# Side-chain changes in a minibinder designed against TonB

Target, the energy transducer TonB from an unclassified Dysgonomonas (possibly a single domain): MRIFKTTLLILLTTLAINLNAQNEIIINKALEIQCEEDSNEESTEEKPYVFVEQMPSFVGAEMAMVEFIHTNLVYPEEALKEGVQGRIVIRFVVTRDGDLTGITVLRGIGHGCDEEAVRIVESMPRWTPGSQNGVAVPVYYTLIVPFRLPAKDTGVAD

Starting binder, 65 residues: SFYLYYFEDDEDYFLAAVAKALNNMPEEASKEEILQYIKDYLEKRGVDFEKYKDEAKEFIDKVKQ

The predicted pose of the binder on its target:
């Protein structure tokens, strides 16, 4: 009788601990969603900064970013076949943790290039976040992703 | 591969002007101030701003609500 009640109590306590941890995760996500919804309705949602004293940067600075894009760009088959070239303008948020969110194509060229530009940004390592008054803050960043064919492949009858 | 700094035509200058304006203008800058920044950038480089004016406004509207 006592051993059974003790085992049941331990089981219920363990289950309650697990449910509490999962409920805390679910509650935190629900509070995050509710907070965003309330902020949107009242226009009190924190907006990313547009300009700050220290702008966010790719690790290794602009040269490393350009090399990363060049190395990771996979020319879409449709764009390659049709000789499509151009520049895509992408805007995203660099969070205070250096993660990239809110990726938006402001100007695309189609033919799979827009999706490839998004994939490249999604594949980037964590950025150095921007800061204002020495405090890391979320900041918008606008990036141009070029799609250029080598001269021998451009306009060449294959 | 460093096309961000190698300009072949007027569109390259225009897109550079847009990116530079969006990355460097204060949050309180008005749509008109941002547009003027793009105009000044292009005119210093001999690029016809009127050709790109409507597209510049579209970029600005996407980011300044």
């Amino acid at each position: 009788m006592r051993i059974f009640k003790t085992t049941l109590l331990i089981l219920l306590t363990t289950l309650a601990i697990n449910l509490n941890a999962q409920n805390e995760i679910i509650i935190n996500k629900a509070l995050e969603i509710q907070c965003e919804e309330d902020s949107n309705e009242e226009s009190t949602e924190e907006k990313p900064y547009v300009f700050v004293e220290q702008m966010p940067s790719f690790v290794g600075a602009e040269m490393a970013m350009v090399e990363f894009i060049h190395t990771n760009l996979v020319y879409p088959e449709e764009a390659l076949k049709e000789g499509v070239q151009g520049r895509i303008v992408i805007r995203f948020v660099v969070t205070r943790d250096g993660d990239l969110t809110g990726i938006t194509v402001l100007r695309g060229i189609g033919h799979g290039c827009d999706e490839e530009a998004v994939r490249i940004v999604e594949s980037m390592p964590r950025w150095t976040p921007g800061s204002q008054n020495g405090v890391a803050v979320p900041v918008y960043y606008t990036l141009i992703v070029p799609f250029r064919l080598p001269a021998k492949d451009t306009g060449v009858a294959d | 591969s460093f096309y961000l700094y190698y300009f072949e035509d007027d569109e390259d200058y225009f897109l550079a002007a847009v990116a530079k304006a969006l990355n460097n203008m204060p949050e309180e800058a008005s749509k008109e101030e941002i547009l003027q920044y793009i105009k000044d950038y292009l005119e210093k480089r001999g690029v016809d701003f009127e050709k790109y004016k409507d597209e510049a406004k579209e970029f600005i509207d996407k980011v300044k609500q």

The site centers on target strands carrying hydrophobic Val89, Leu106 and Ile144, alongside Thr142 and the basic Arg87, Arg91 and Arg107. Target loops add Val50, Phe51 and Arg148. The binder meets this surface with its first and third helices and nearby loops. All structures and binding outcomes here come from computation, and none is measured. Each round alters the template, meaning the best design so far.

## Round 1: phenylalanine in place of Leu22 and Tyr37

Leu22, in helix 1, rests on target Thr142, while Tyr37, in helix 2, has no lasting target contact. Predicted binding is stronger, and the variant becomes the template.

Phe22 keeps Thr142 and also reaches target Leu106, whereas Phe37 stays off the interface. The larger ring plausibly covers more nonpolar surface, though the two changes cannot be credited separately.

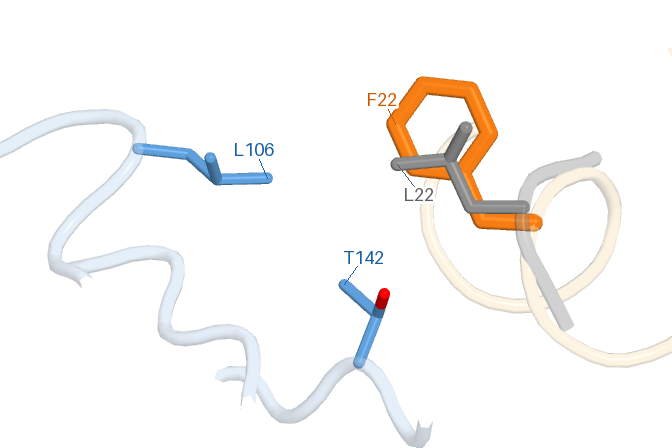
Phenylalanine in place of Leu22 near target Leu106 and Thr142, with the old side chain gray, the new one orange and target residues blue. These views use one predicted model apiece and draw its polar contacts as dashes; some don't hold up in repeat predictions, and the text doesn't count them.

## Round 2: methionine in place of Lys20, leucine in place of Phe59

Lys20, in helix 1, makes no steady contact with the target. Phe59, in helix 3, lies against target Val89, Leu106 and Arg107. By the model, this variant is much more likely to bind, and both changes are carried forward.

The binder repositions, with Leu59 touching only Leu106 and Met20 making no lasting contact. A smaller residue at 59 may let the helices settle better, but Met20 could also contribute indirectly.

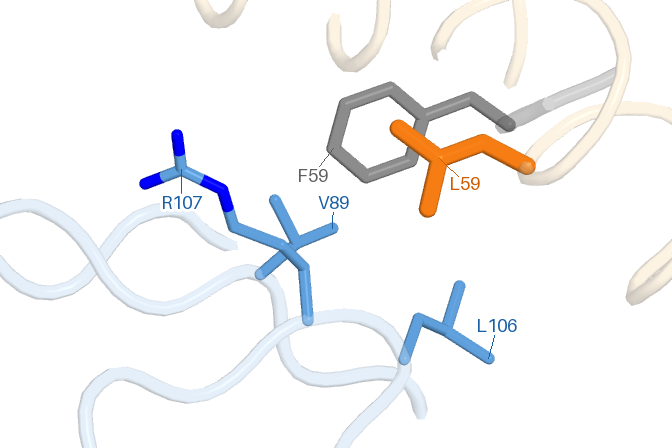
Leucine in place of Phe59, with target Val89, Leu106 and Arg107.

## Round 3: glutamine in place of Asn24

Asn24, in helix 1, grazes target Phe51. Predicted binding is essentially unchanged, so the template stays.

Although the pose moves, Gln24 makes the same glancing contact. Lengthening an amide at this edge seems to matter little.

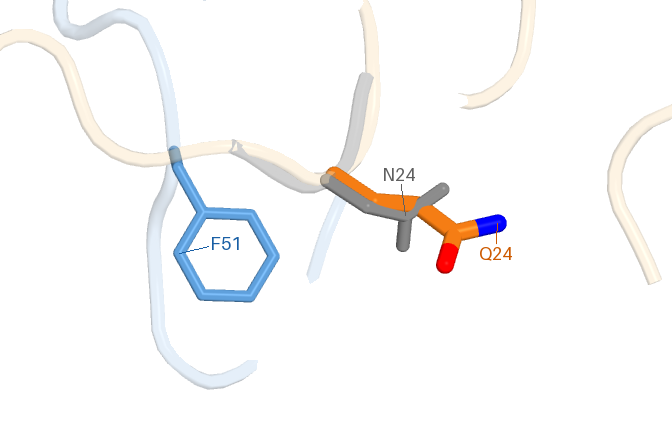
Glutamine in place of Asn24 beside target Phe51, with the old binder overlaid on the new pose.

## Round 4: asparagine in place of Tyr6, glycine in place of Ala17

Loop residue Tyr6 leans on target Arg148 and hydrogen-bonds to it. Ala17, in helix 1, has no steady partner on the target. The model finds the variant about as likely to bind, and neither change is kept.

In a shifted pose, Asn6 holds Arg148 through a backbone hydrogen bond, and Gly17 remains uninvolved. The tyrosine ring appears dispensable here, perhaps because a polar link survives.

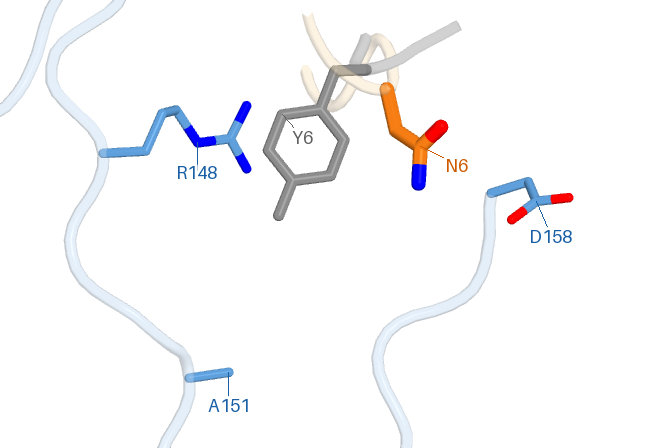
Asparagine in place of Tyr6, with target Arg148, Ala151 and Asp158.

## Round 5: glutamate in place of Phe2, methionine in place of Pro26

Both positions lie in loops, where Phe2 brushes target Met63 and Pro26 brushes target Phe51. The pair weakens predicted binding and is dropped.

The pose moves, Glu2 has no lasting contact, and Met26 still only skims Phe51. Losing proline's rigidity or a hydrophobic ring could be costly, but such faint contacts do not settle the cause.

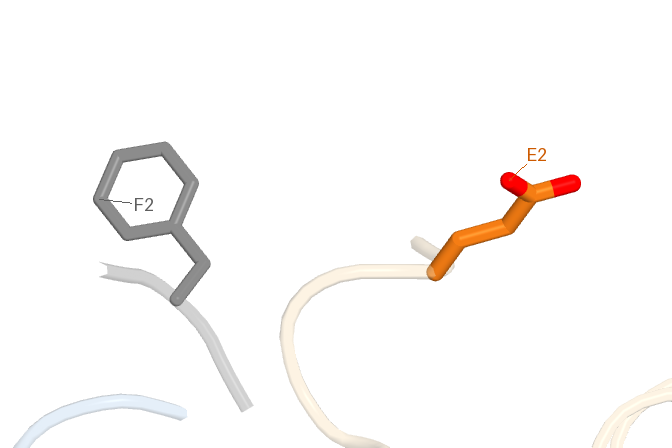
Glutamate in place of Phe2, with the old binder overlaid on the new pose and no target residue near enough to draw.

## Round 6: glutamine in place of Ser1, lysine in place of Met25

Ser1, at the chain's start, has no steady target contact, and loop residue Met25 lightly touches target Val50 and Phe51. This design is less likely to bind, by the model, and the template stands.

Gln1 remains free and Lys25 keeps the light contacts. As the binder shifts, its Glu27 even gains a salt bridge to target Lys47. A charge at 25 may suit the nonpolar neighbors poorly, although the contacts show no clear loss.

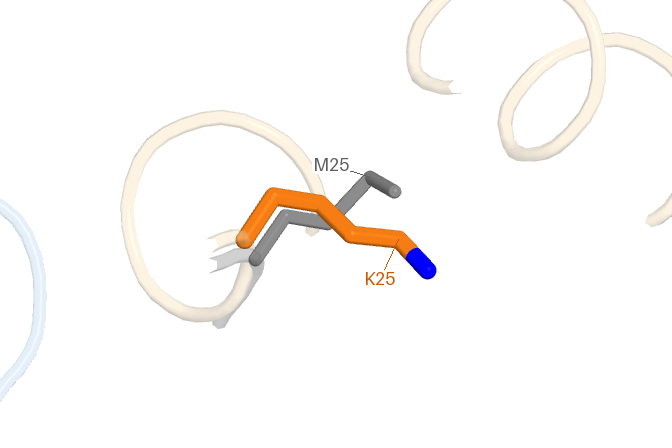
Lysine in place of Met25, with no target residue close enough to draw.

## Round 7: glutamate in place of Phe2, tyrosine in place of Phe22

Phe2 grazes target Met63, while Phe22 sits against target Leu106 and Thr142. Predicted binding is far weaker, and both changes are discarded.

The model cannot place this variant with confidence, so no new contacts can be described. Glu2 also appears in the milder loss of round 5, which casts suspicion on burying tyrosine's hydroxyl near Leu106, without proving it responsible.

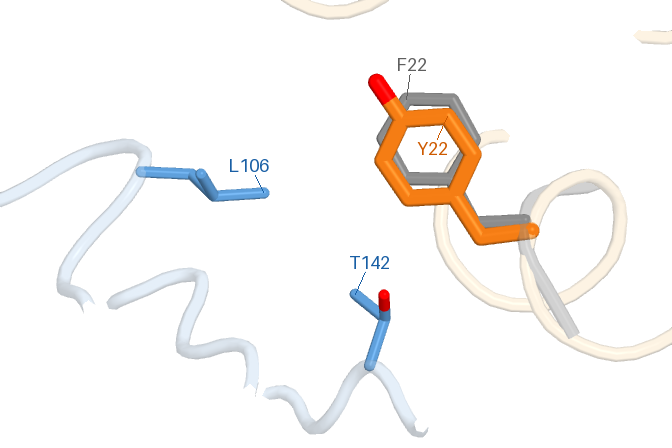
Tyrosine in place of Phe22 near target Leu106 and Thr142, with the variant overlaid on the template's pose.

## Round 8: leucine in place of Met25, phenylalanine in place of Leu59

Met25 skims target Val50 and Phe51, and Leu59 rests on target Leu106. The model rates the variant much less likely to bind, so it is set aside.

In the altered pose, Leu25 has the same faint contacts, while Phe59 regains target Val89 and Arg107. Together with round 2, this suggests that leucine fits position 59 better despite touching less, though each comparison includes a second change.

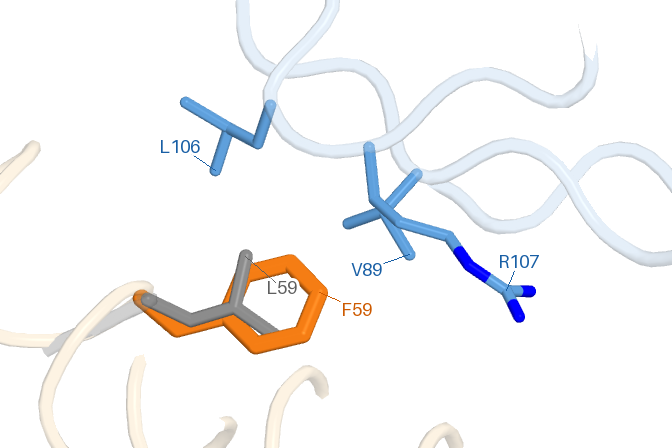
Phenylalanine in place of Leu59, with target Val89, Leu106 and Arg107.

## Round 9: phenylalanine in place of Leu15

Leu15, in helix 1, lies against target Arg87 and Ile144. With this single change, predicted binding strengthens, and the variant takes over as the template.

The binder adjusts, and Phe15 adds target Val89 and Arg107 to the existing contacts. An aromatic ring probably suits this spot because it can cover hydrophobic side chains while lying against the flanking arginines.

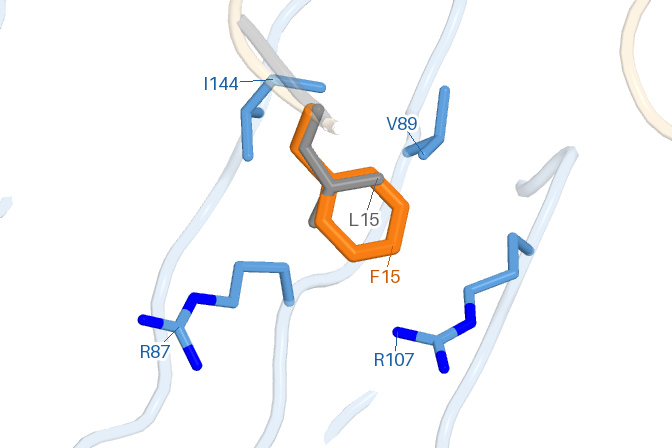
Phenylalanine in place of Leu15 among target Arg87, Val89, Arg107 and Ile144, with the old binder overlaid on the new pose.

## Round 10: arginine in place of Glu27 and Lys62

Loop residue Glu27 rests on target Val50. Lys62, in helix 3, lies against target Leu106 and hydrogen-bonds to its backbone. Binding is predicted to be much weaker, and the template is retained.

Arg62 reproduces the lysine's contacts in a shifted pose. Arg27 still meets Val50 but brings a positive charge close to target Lys47, so repulsion is a plausible contributor.

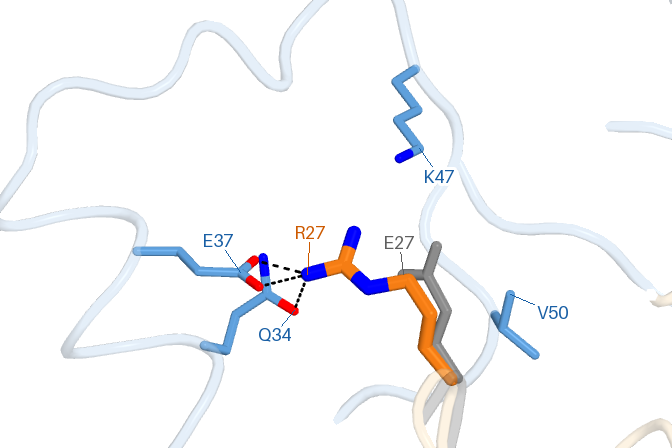
Arginine in place of Glu27 near target Lys47 and Val50, with the old binder overlaid on the new pose.

## Round 11: tryptophan in place of Glu27, isoleucine in place of Glu28

Glu27 contacts target Val50, while its loop neighbor Glu28 has no steady partner. By the model, the variant is far less likely to bind, and it is not kept.

The pose changes, with Trp27 meeting target Gln34, Glu37 and Val50, and Ile28 meeting target Ile33. The added contacts may fail to repay the removal of acidic residues facing a basic site.

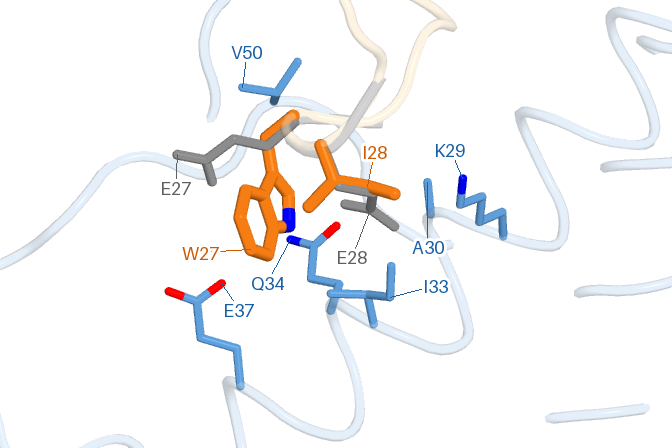
Tryptophan and isoleucine in place of Glu27 and Glu28 near target Ile33, Gln34, Glu37 and Val50, with the old binder overlaid on the new pose.

## Round 12: isoleucine in place of Glu27, glycine in place of Glu28

Again the changes fall on Glu27, which touches target Val50, and on the unengaged Glu28. Predicted binding drops sharply, leaving the template in place.

As the binder moves, Ile27 trades Val50 for target Lys47, and Gly28 makes no lasting contact. Small replacements fail as bulky ones do, which points toward the lost charges, although glycine may also loosen the loop.

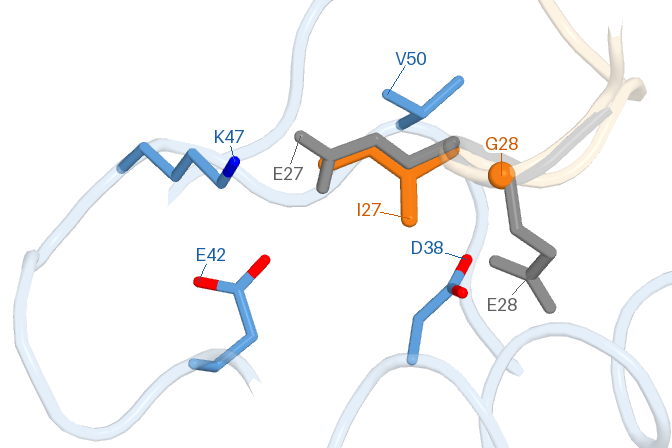
Isoleucine and glycine in place of Glu27 and Glu28 near target Lys47 and Val50, with the old binder overlaid on the new pose.

## Round 13: tryptophan in place of Asn24

Asn24 has only a glancing contact with target Phe51. The substitution makes binding less likely, by the model, and is rejected.

Trp24 lies against target Phe51 and Met55 in a shifted pose. Since glutamine is tolerated here, the bulky ring may gain its contacts at the expense of the fit elsewhere.

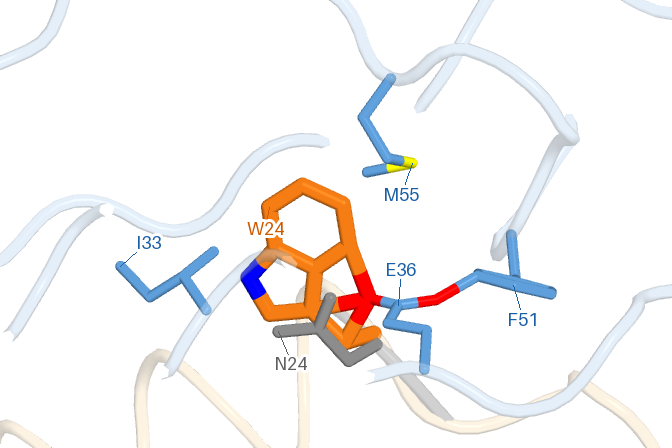
Tryptophan in place of Asn24 near target Phe51 and Met55, with the old binder overlaid on the new pose.

## Round 14: leucine in place of Phe2, glutamine in place of Glu8

In this template, Phe2 has no steady target contact. Loop residue Glu8 rests on target Arg148 and forms a salt bridge with it. Predicted binding stays about level, so neither change is adopted.

The pose shifts and Leu2 meets target Glu67 and His70, while Gln8 stays against Arg148 with a hydrogen bond. A neutral polar partner may suffice there, unless Leu2 is masking a loss.

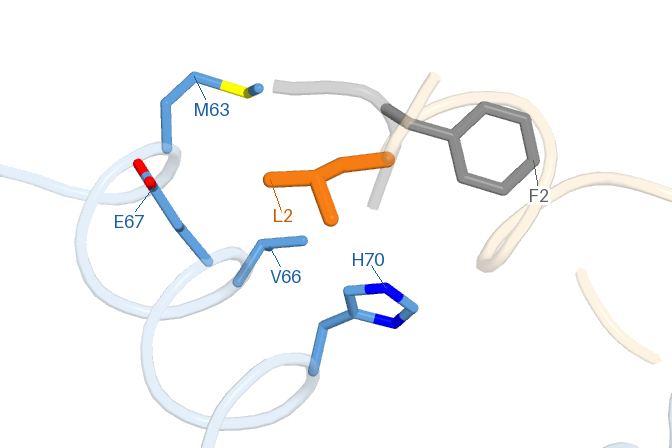
Leucine in place of Phe2 near target Glu67 and His70, with the old binder overlaid on the new pose.

## Round 15: methionine in place of Tyr3, glutamate in place of Asp9

In the opening loop, Tyr3 has no lasting target contact, and Asp9 forms a salt bridge with target Arg87. The variant is no more or less likely to bind, by the model, and the template remains.

Neither new residue holds the target steadily. The lost bridge may be redundant, because binder Glu11 and Asp12 also pair with Arg87 in the template.

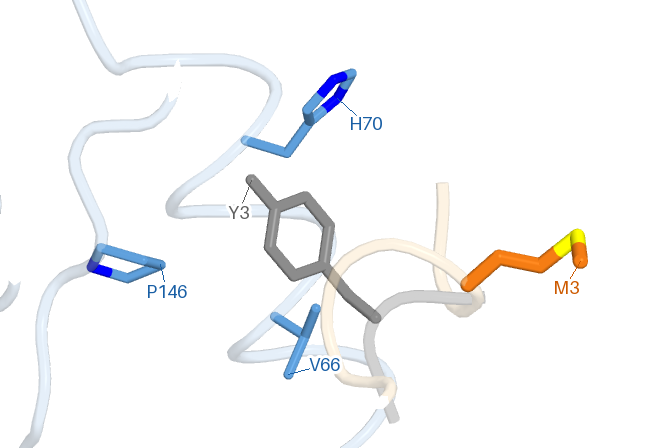
Methionine in place of Tyr3, with target Val66, His70 and Pro146.

## Round 16: glutamine in place of Asn23

Asn23, in helix 1, lies against target Tyr141 and Thr142 and hydrogen-bonds to the Thr142 backbone. Predicted binding becomes far weaker, and asparagine is retained.

Gln23 touches only Tyr141, and the hydrogen bond is gone. The binder shifts, and its Glu8 no longer packs against target Arg148. One extra methylene probably puts the amide out of register with the strand.

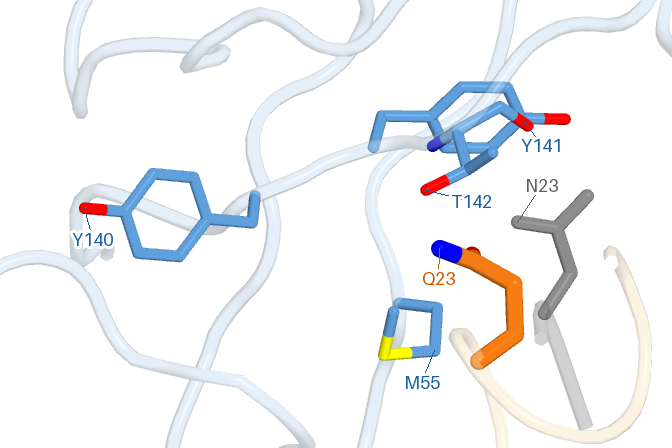
Glutamine in place of Asn23, with target Met55, Tyr140, Tyr141 and Thr142.

## Round 17: glycine in place of Phe15, glutamine in place of Glu27

Phe15 covers target Arg87, Val89, Arg107 and Ile144, and Glu27 rests on target Val50. The model makes this pair much less likely to bind, and it is dropped.

Gly15 merely grazes Ile144, while Gln27 keeps Val50. Binder Glu55 and Leu59 now press on Arg107, evidently without compensating. Losing the ring is the likeliest cause, though glycine's weak helix propensity and the lost charge at 27 may contribute.

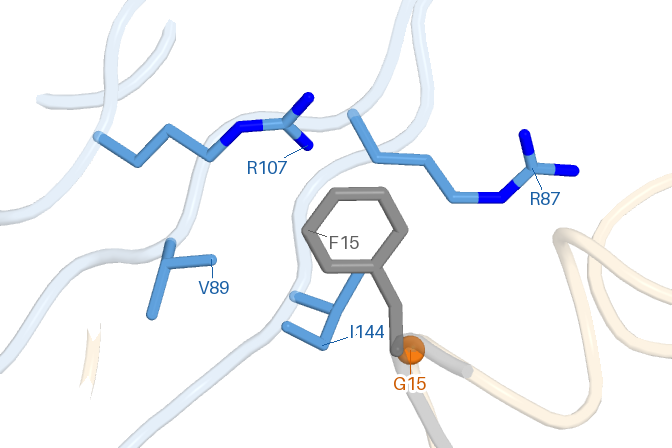
Glycine in place of Phe15, with target Arg87, Val89, Arg107 and Ile144.

## The resulting design

The best design is the round 9 template: SFYLYYFEDDEDYFFAAVAMAFNNMPEEASKEEILQFIKDYLEKRGVDFEKYKDEAKELIDKVKQ

It differs from the start by Phe15, Met20, Phe22, Leu59 and Phe37. Its predicted binding is far stronger, and its interface is modelled with confidence.

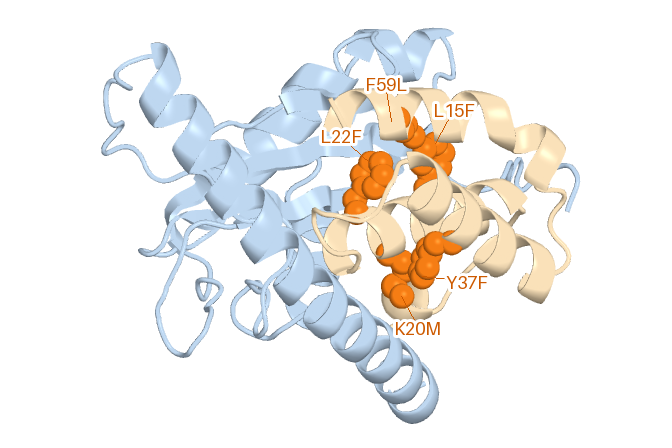
The final complex, with the target pale blue, the binder pale orange and side chains that differ from the start shown as orange spheres.

## What the predictions favor against TonB

The predictions favor a closely fitted hydrophobic center. Binder position 15 is best served by phenylalanine, spanning target Val89, Ile144 and the neighboring arginines, with binder Ala19 also on Ile144. Paired changes support phenylalanine at 22, against target Thr142, and leucine at 59, which in the final model touches target Val89 and Leu106. The clearest polar requirement is binder Asn23, whose length suits a hydrogen bond to the target Thr142 backbone.

Acidic binder residues surround this center: Asp9, Glu11 and Asp12 pair with target Arg87, Glu11 and Glu55 with target Arg107, and Glu8 with target Arg148. The bridges from 8 and 9 each appear expendable. Binder Lys62 and Val63 complete the interface at target Leu106 and Arg91. Glutamate looks worth keeping at 27, since every variant lacking it has much weaker predicted binding, although each carries another change.

The model disfavors glutamine at 23 and tryptophan at 24 and, less certainly, glycine at 15, tyrosine at 22, phenylalanine at 59 and positive charge near target Lys47. Extra contacts at the rim do not by themselves strengthen predicted binding.